A serine at the start of a helix, flanked by acidic residues and exposed isoleucines, marks the binding site on the target, a bacterial carrier domain-containing protein. The binder is an 82-residue minibinder that presents three strands and two helices. All structures and changes in binding described here come from computation, and none has been checked by experiment.

Target: MNLYDEIAAILQDILDIEGRDITPESYLIRELGAESIDLIELAVALNGRFGVEINDDDIFLKTLRMDMKEAHQQGVEAATFLAVRFPYLGRERLRGIVADIPGGPTLKVRDIVAYLNWQIEKNRGA

Starting binder: MLTIEIEEEKDSDGNKYYYIEVRDPSGRSFELYENKDKFKRSVEKYREKLEELKESGSENSLLAKRILERAEIMFAVEKKLQ

In silico complex, binder last:
Amino acid sequence: MNLYDEIAAILQDILDIEGRDITPESYLIRELGAESIDLIELAVALNGRFGVEINDDDIFLKTLRMDMKEAHQQGVEAATFLAVRFPYLGRERLRGIVADIPGGPTLKVRDIVAYLNWQIEKNRGA
Amino acid sequence: MLTIEIEEEKDSDGNKYYYIEVRDPSGRSFELYENKDKFKRSVEKYREKLEELKESGSENSLLAKRILERAEIMFAVEKKLQ
């Protein structure tokens, strides 16, 4: 199984939604119904499965609201500022996040995959 | 010392939500809830999960430790919102 399939399976187990279609574009909170306690369980599961440190604020985009405020205060374009904070997300995804914030929580499965890929590669390069 | 700041804010549609910031001498954490009912349901899920882990004998696991740490913050916020 590839990394996405493993993450999707872990998510389905935690959220008790086996048999439901998940895609990289699925919203964890808006669509799959994840709550903060589920995200904690996910972080622990990913740490145990892949042997990498998981920073909750990073992987779950918890600081996004504050980062947007800081970008505004500094006069920096939002997606550019966020690229410093979330280097594992591509610029197109970051622009999408900025446009998507008014609709609520923006976290998608693809973001989890991107973070985990980045953390795994960092550990192998250490 | 644990400090808890709760801010009531509005999204772009004008819906109120609660931004909860918790700070201790070494760190900070953030939570966002649409309303008090959503927050209360989340607190109950923490209570239920802690009991589940105790009943299964997993109360000393990493998961149980992480959930308890967050639950104590959630309980403090619940008390402050009353």

Mutations always refer to the binder, and target residues are labelled as such. The starting design, the initial running best, sets its helices against target I37, I40 and V44 and its strands against target R65 and M66.

The first variant combines E7I, Y33E and K49Y. E7 has no stable contact, Y33 grazes target S36, and K49 lies against target I37 while pairing with E41. With these mutations, the binder may well bind far less avidly, and no reliable pose is predicted. Losing the lysine's charge and adding an acid near target E35 are both possible causes.

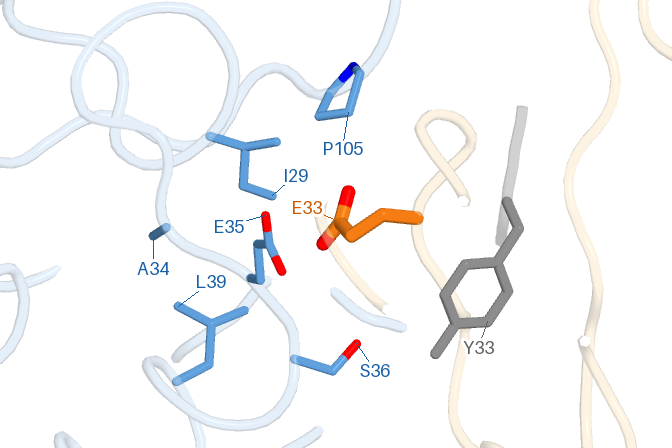
Y33E near target E35, S36 and P105, with the old side chain gray, the new one orange and target residues blue. The close-ups each come from a single predicted structure, whose polar contacts are dashed; the description keeps to bonds found in a majority of the models.

E7Q, E31R and Y46R come next. E31 skims target S36 and K62, while Y46, on the first helix, hydrogen-bonds to target S36 and covers I37 and I40. The mutations are predicted to render the binder far less potent than the running best. The model cannot place it with confidence, perhaps because arginine is a poor cover for two isoleucines.

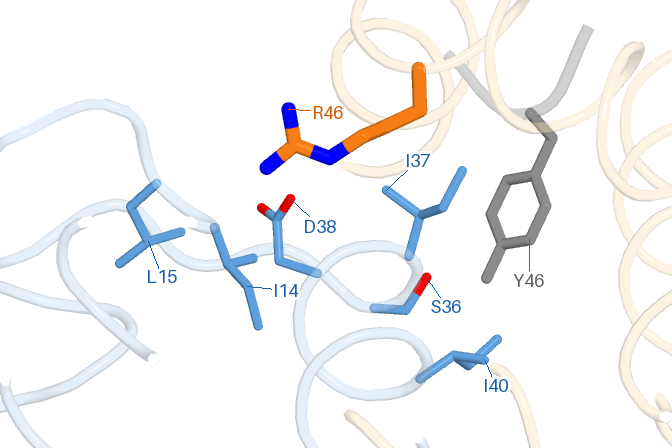
Y46R, overlaid on the earlier pose, near target S36, I37 and I40.

E7D accompanies F30D and R70M. F30 rests on target M66, and R70 touches target I40 close to the like-charged K62. Predicted binding stays about where it was. D30 only brushes the target, while M70 keeps the I40 contact. Either the phenylalanine matters little, or relief of charge repulsion offsets its loss.

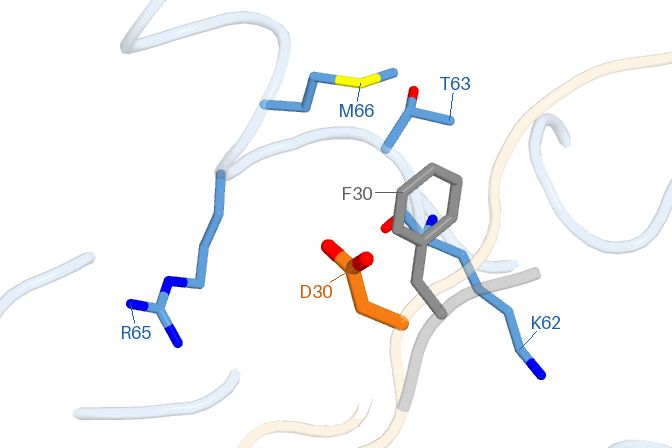
F30D near target K62, R65 and M66.

E7Y, Y33T and R70I alter the noncontacting glutamate, the tyrosine near target S36 and the arginine on target I40. The binder bearing them falls far short of the running best in the prediction. The pose moves, I70 makes no stable contact, K45 leaves target E35, and Y46 loses its hydrogen bond. The shorter, branched side chains may fail to hold the helices in position.

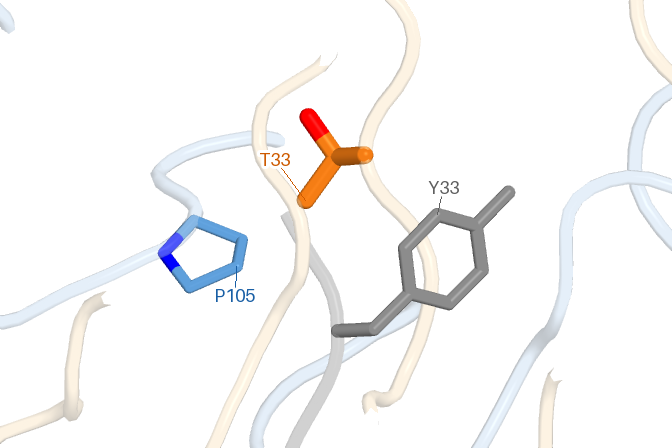
Y33T near target P105, with the old binder overlaid on the new pose.

Y17K, Y19N and F30W change aromatic residues on the strands, where Y17 grazes target R65, Y19 lies against it and F30 meets target M66. Carrying them, the binder is essentially unchanged in predicted binding. K17 and N19 contribute little contact, but W30 spans target R65 and M66 and may compensate.

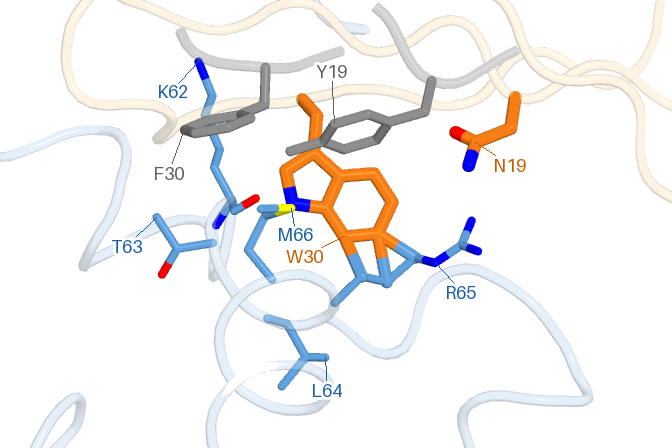
F30W and Y19N near target R65 and M66.

The next variant contains E9D, E31R and S42R. E9 forms a salt bridge with target R65, while E31 and S42 lightly touch the area around target S36. Under these mutations, computed binding is far worse, with no dependable pose. E31R has now appeared twice with this result, suggesting that a positive charge near target K62 is unwelcome, although it is never tested alone.

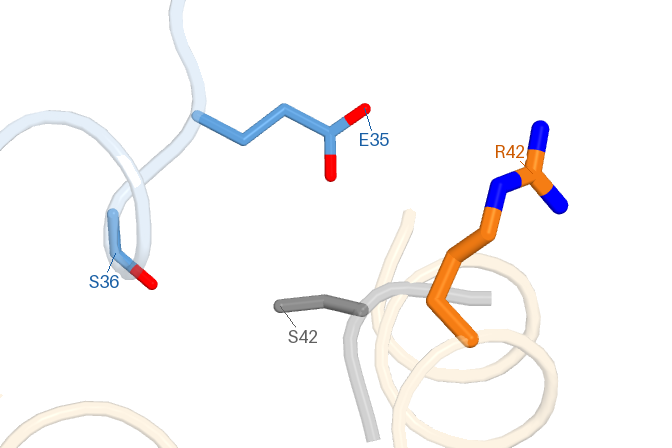
S42R, overlaid on the earlier pose, near target E35 and S36.

Y19H, S42A and Y46F remove the tyrosine on target R65, the serine near target E35 and the hydroxyl bonded to target S36. The binder may well bind just as before in the model. H19 and A42 lose contact and K49 no longer pairs with target E41, but F46 still covers target S36, I37 and I40. The ring at position 46 appears more important than its hydroxyl.

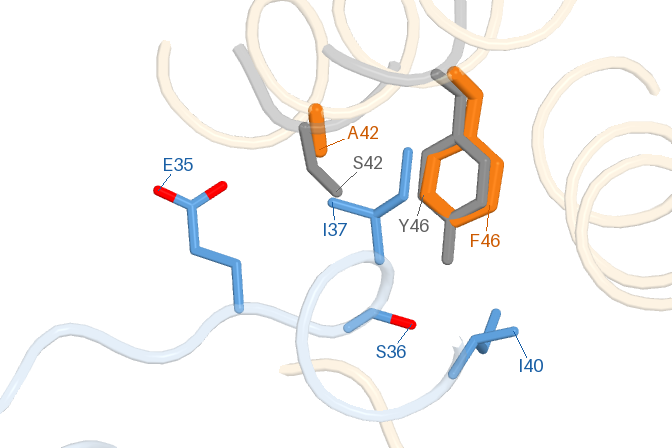
Y46F and S42A near target S36, I37 and I40.

E9P, Y17Q and R66I replace the salt-bridge partners of target R65 and D56, along with the tyrosine grazing R65. They are expected to leave the binder less potent. I66 reaches target I40, and E31 and Y33 gain hydrogen bonds to target S36, but both salt bridges disappear. Those pairs probably outweigh the gains, and proline may also distort the first strand.

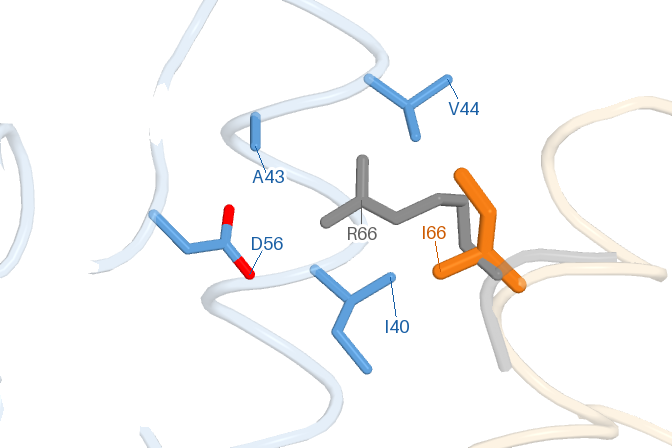
R66I near target I40, V44 and D56.

Y19F, R28A and E31H affect the contact with target R65 and light touches on target D57, S36 and K62. Modelled binding holds roughly steady. A28 makes no contact, while F19 and H31 settle against target M66. Position 31 thus seems able to give up its acid for a largely neutral ring.

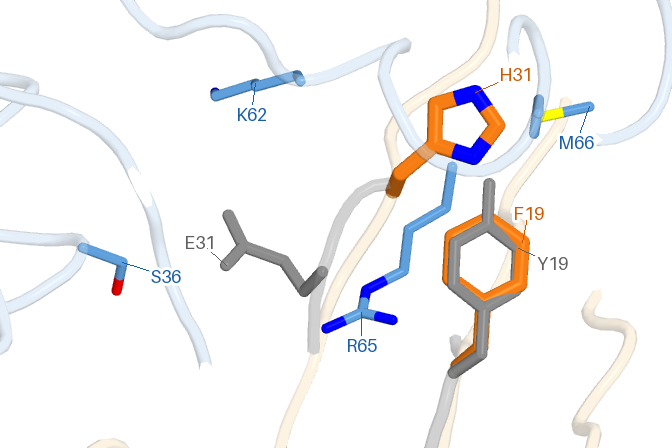
E31H and Y19F near target K62, R65 and M66.

E7Q, F30P and R70Q revisit the noncontacting glutamate and the residues on target M66 and I40. This variant is predicted to perform like the running best. P30 only skims target K62, and Q70 retains I40. As with methionine, a flexible, uncharged side chain appears adequate at position 70.

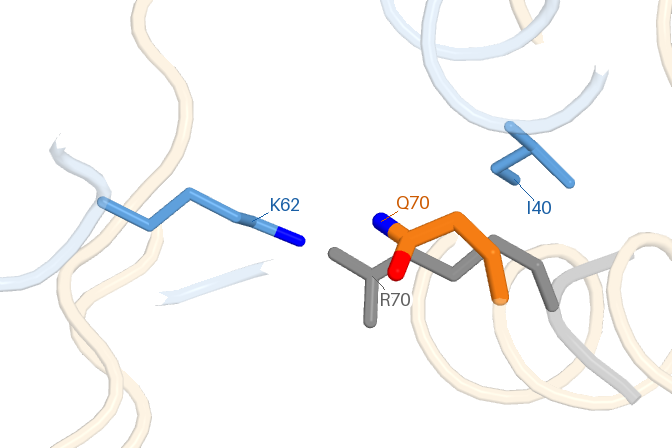
R70Q near target I40 and K62.

In E21L, S42V and R70E, the original residues respectively make no stable contact, graze target E35 and S36, and touch target I40. Carrying these mutations, the binder is severely impaired in predicted binding. No trustworthy pose emerges to explain why, although valine could crowd a spot where the smaller alanine is tolerated.

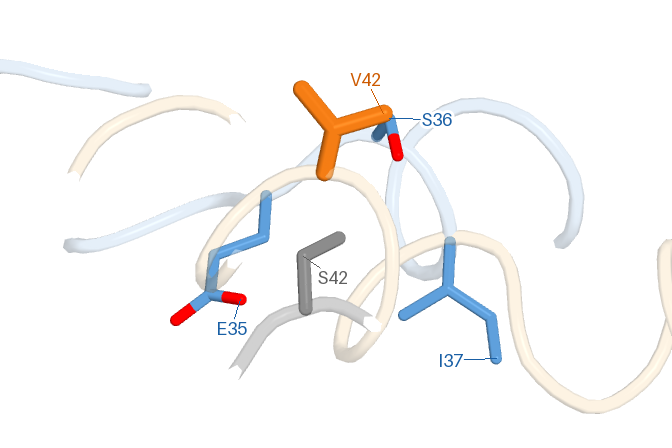
S42V, overlaid on the earlier pose, near target E35, S36 and I37.

L50V, F75A and K79R alter helix residues that have no steady contact with the target. Under them, predicted binding is far better, and the variant becomes the running best. The new residues make no steady contact either, but the pose shifts. S12 forms a backbone hydrogen bond with target G103, N15 bonds to the backbone of target R30, and Y17 meets target I29, while some helix contacts with target E35, I37 and E41 lapse. The effect is presumably indirect, perhaps through repacking within the binder.

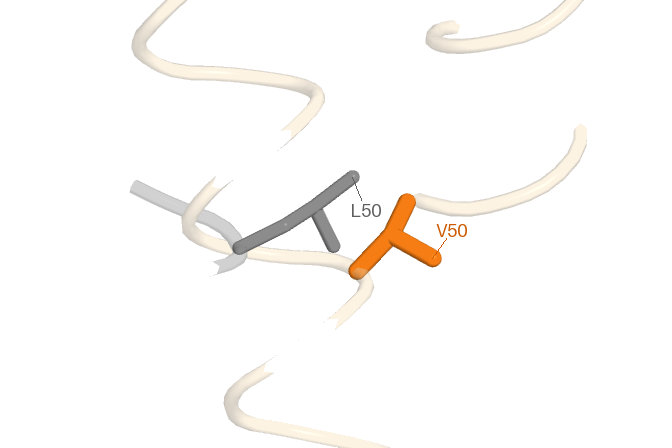
L50V, with no target residue near enough to be drawn.

On this new background, Y17G, E21W and E34R are introduced. Y17 lies against target I29 and P105, E21 touches target M66 and pairs with K69, and E34 hydrogen-bonds to target S36 beside the like-charged E35. The binder may well bind far less avidly, according to the model. W21 covers target R65 and M66, but G17 and R34 lose contact, the pose shifts, and the bonds to target G103, R30 and D57 break. Glycine may loosen the strand that supports this edge of the interface.

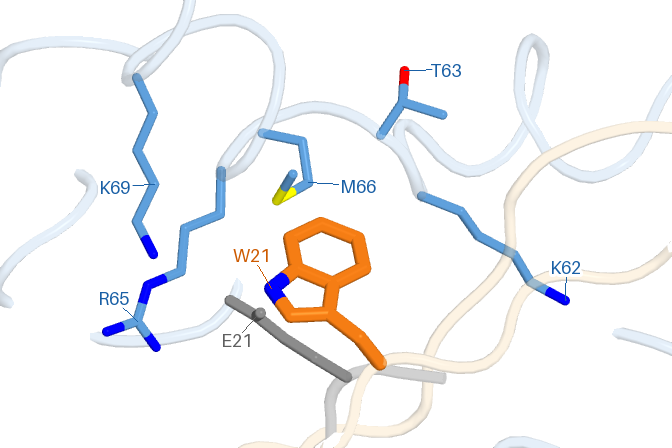
E21W near target R65, M66 and K69.

R28K, E34M and K45R follow. R28 pairs with target D57 near K62, E34 bonds to target S36, and K45 pairs with target E35 while touching I37. The mutations are predicted to leave potency about equal. K28 and M34 lose contact, whereas R45 bridges both target E35 and D38, so losses and gains may cancel.

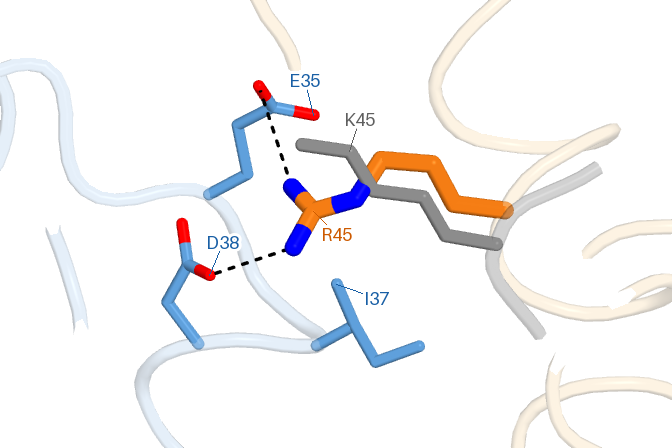
K45R near target E35, I37 and D38.

Y33F, K38H and I67A are tested together. Y33 hydrogen-bonds to target R65 and rests on P105, K38 engages the backbone of target G33 and lies against E35, and I67 contacts target I40. Computed binding goes down. F33 and H38 do not keep the hydrogen bonds, A67 barely reaches target I37, and Y46 and R70 also leave target I40. Uncovering that isoleucine is a plausible part of the cost.

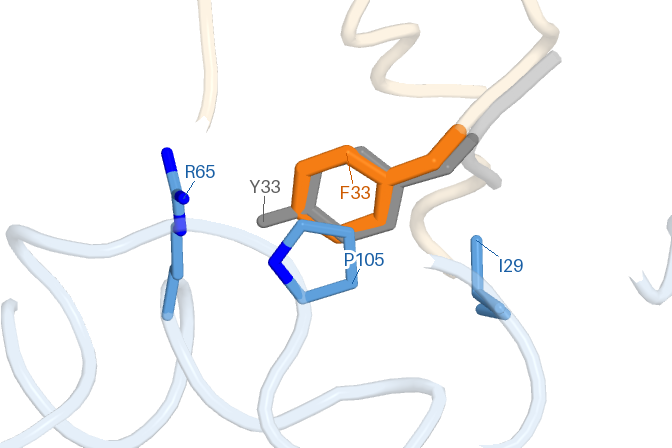
Y33F near target I29, R65 and P105.

K16P, K45R and I67M change a noncontacting strand residue, the lysine paired with target E35 and the isoleucine on target I40. The binder bearing them outperforms the running best in the prediction and replaces it. R45 again bridges target E35 and D38, and M67 extends across target I37, I40 and E41. Wider hydrophobic coverage and added charge pairing probably both help. P16 makes no contact, and N15 loses its bond to target R30.

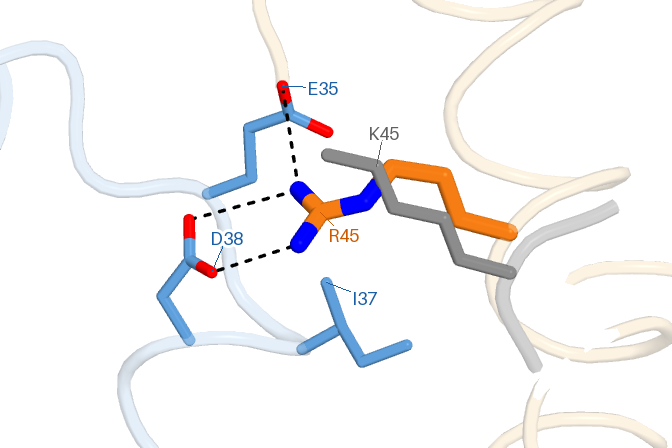
K45R near target E35, I37 and D38.

L32E, R45Q and M67R replace a leucine grazing target S36, the arginine bridging target E35 and D38, and the methionine over target I37 and I40. Carrying them, the binder is impaired in predicted binding. E32 pairs with target K62 and R67 with target E41, but Q45 only brushes the surface. The new salt bridges apparently cannot replace the former pairs and hydrophobic packing.

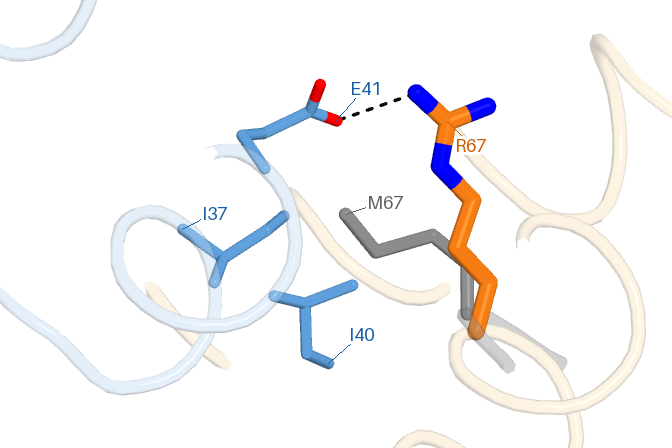
M67R near target I37, I40 and E41.

The next mutations are N15R, R66K and R70M. N15 now lacks a stable contact, R66 pairs with target D56, and R70 touches target I40 near K62. Under them, modelled binding is better, and this variant becomes the running best. R15 restores the hydrogen bond to the backbone of target R30, K66 keeps D56 while lying across target I40 and V44, and M70 covers I40 without repelling K62. Each could contribute, although R70M brought no net gain in its earlier combination.

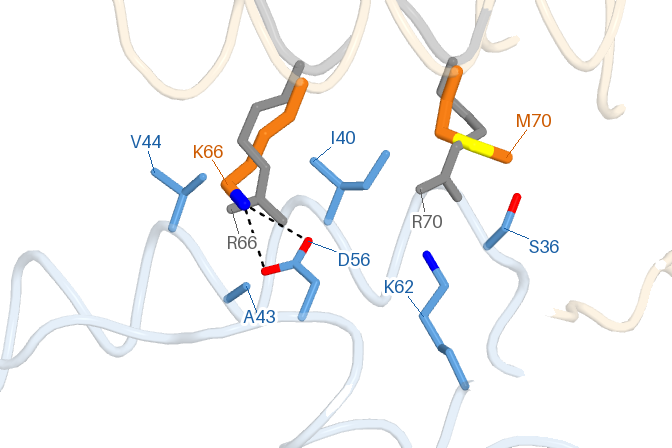
R66K and R70M near target I40, V44, D56 and K62.

Y17F, R45V and L63W alter the residues on target G104 and P105, on target E35 and D38, and on target V44, respectively. With them, the binder may well bind less avidly in the model. F17 and W63 preserve their contacts, but V45 forms no salt bridges and S42 loses its hydrogen bond to target E35. As with R45Q, removing the positive charge is a likely cause.

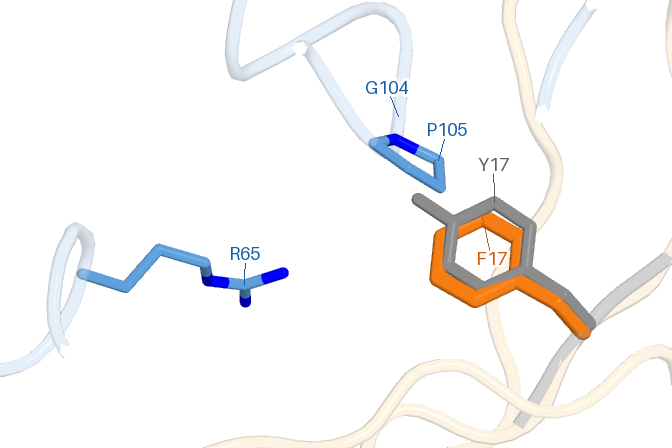
Y17F near target R65, G104 and P105.

The best design overall carries N15R, K16P, K45R, L50V, R66K, I67M, R70M, F75A and K79R. It has a confidently modelled interface and is predicted to bind far better than the starting design.

Final binder: MLTIEIEEEKDSDGRPYYYIEVRDPSGRSFELYENKDKFKRSVERYREKVEELKESGSENSLLAKKMLEMAEIMAAVERKLQ

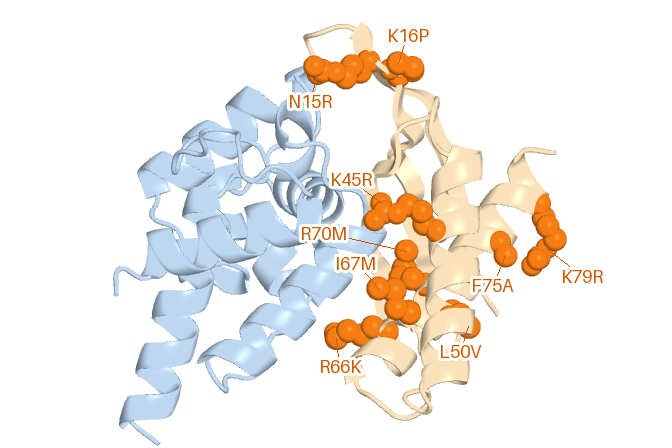
The final complex, with the target pale blue, the binder pale orange and the changed side chains as orange spheres.

The predictions favor a binder that covers target I37, I40 and V44 with an aromatic ring at position 46, methionines at 67 and 70, and leucines at 62 and 63. Around this patch they favor positive side chains, with arginine at 45 for target E35 and D38 and lysine at 66 for target D56. The strands extend the interface through E9 at target R65, E31 along the backbone of target K62 to M66, and S12, R15 and Y17 at target G103, R30 and P105. The smaller residues at 50 and 75, introduced with K79R, accompany the largest predicted gain despite lying outside the interface.

Positions 19 and 30 appear tolerant in the starting pose. The predictions argue against arginine at 31 or 46, side chains larger than serine at 42, uncharged residues at 45 or 66, and alanine or arginine at 67. Because every variant combines mutations, each of these preferences remains an inference.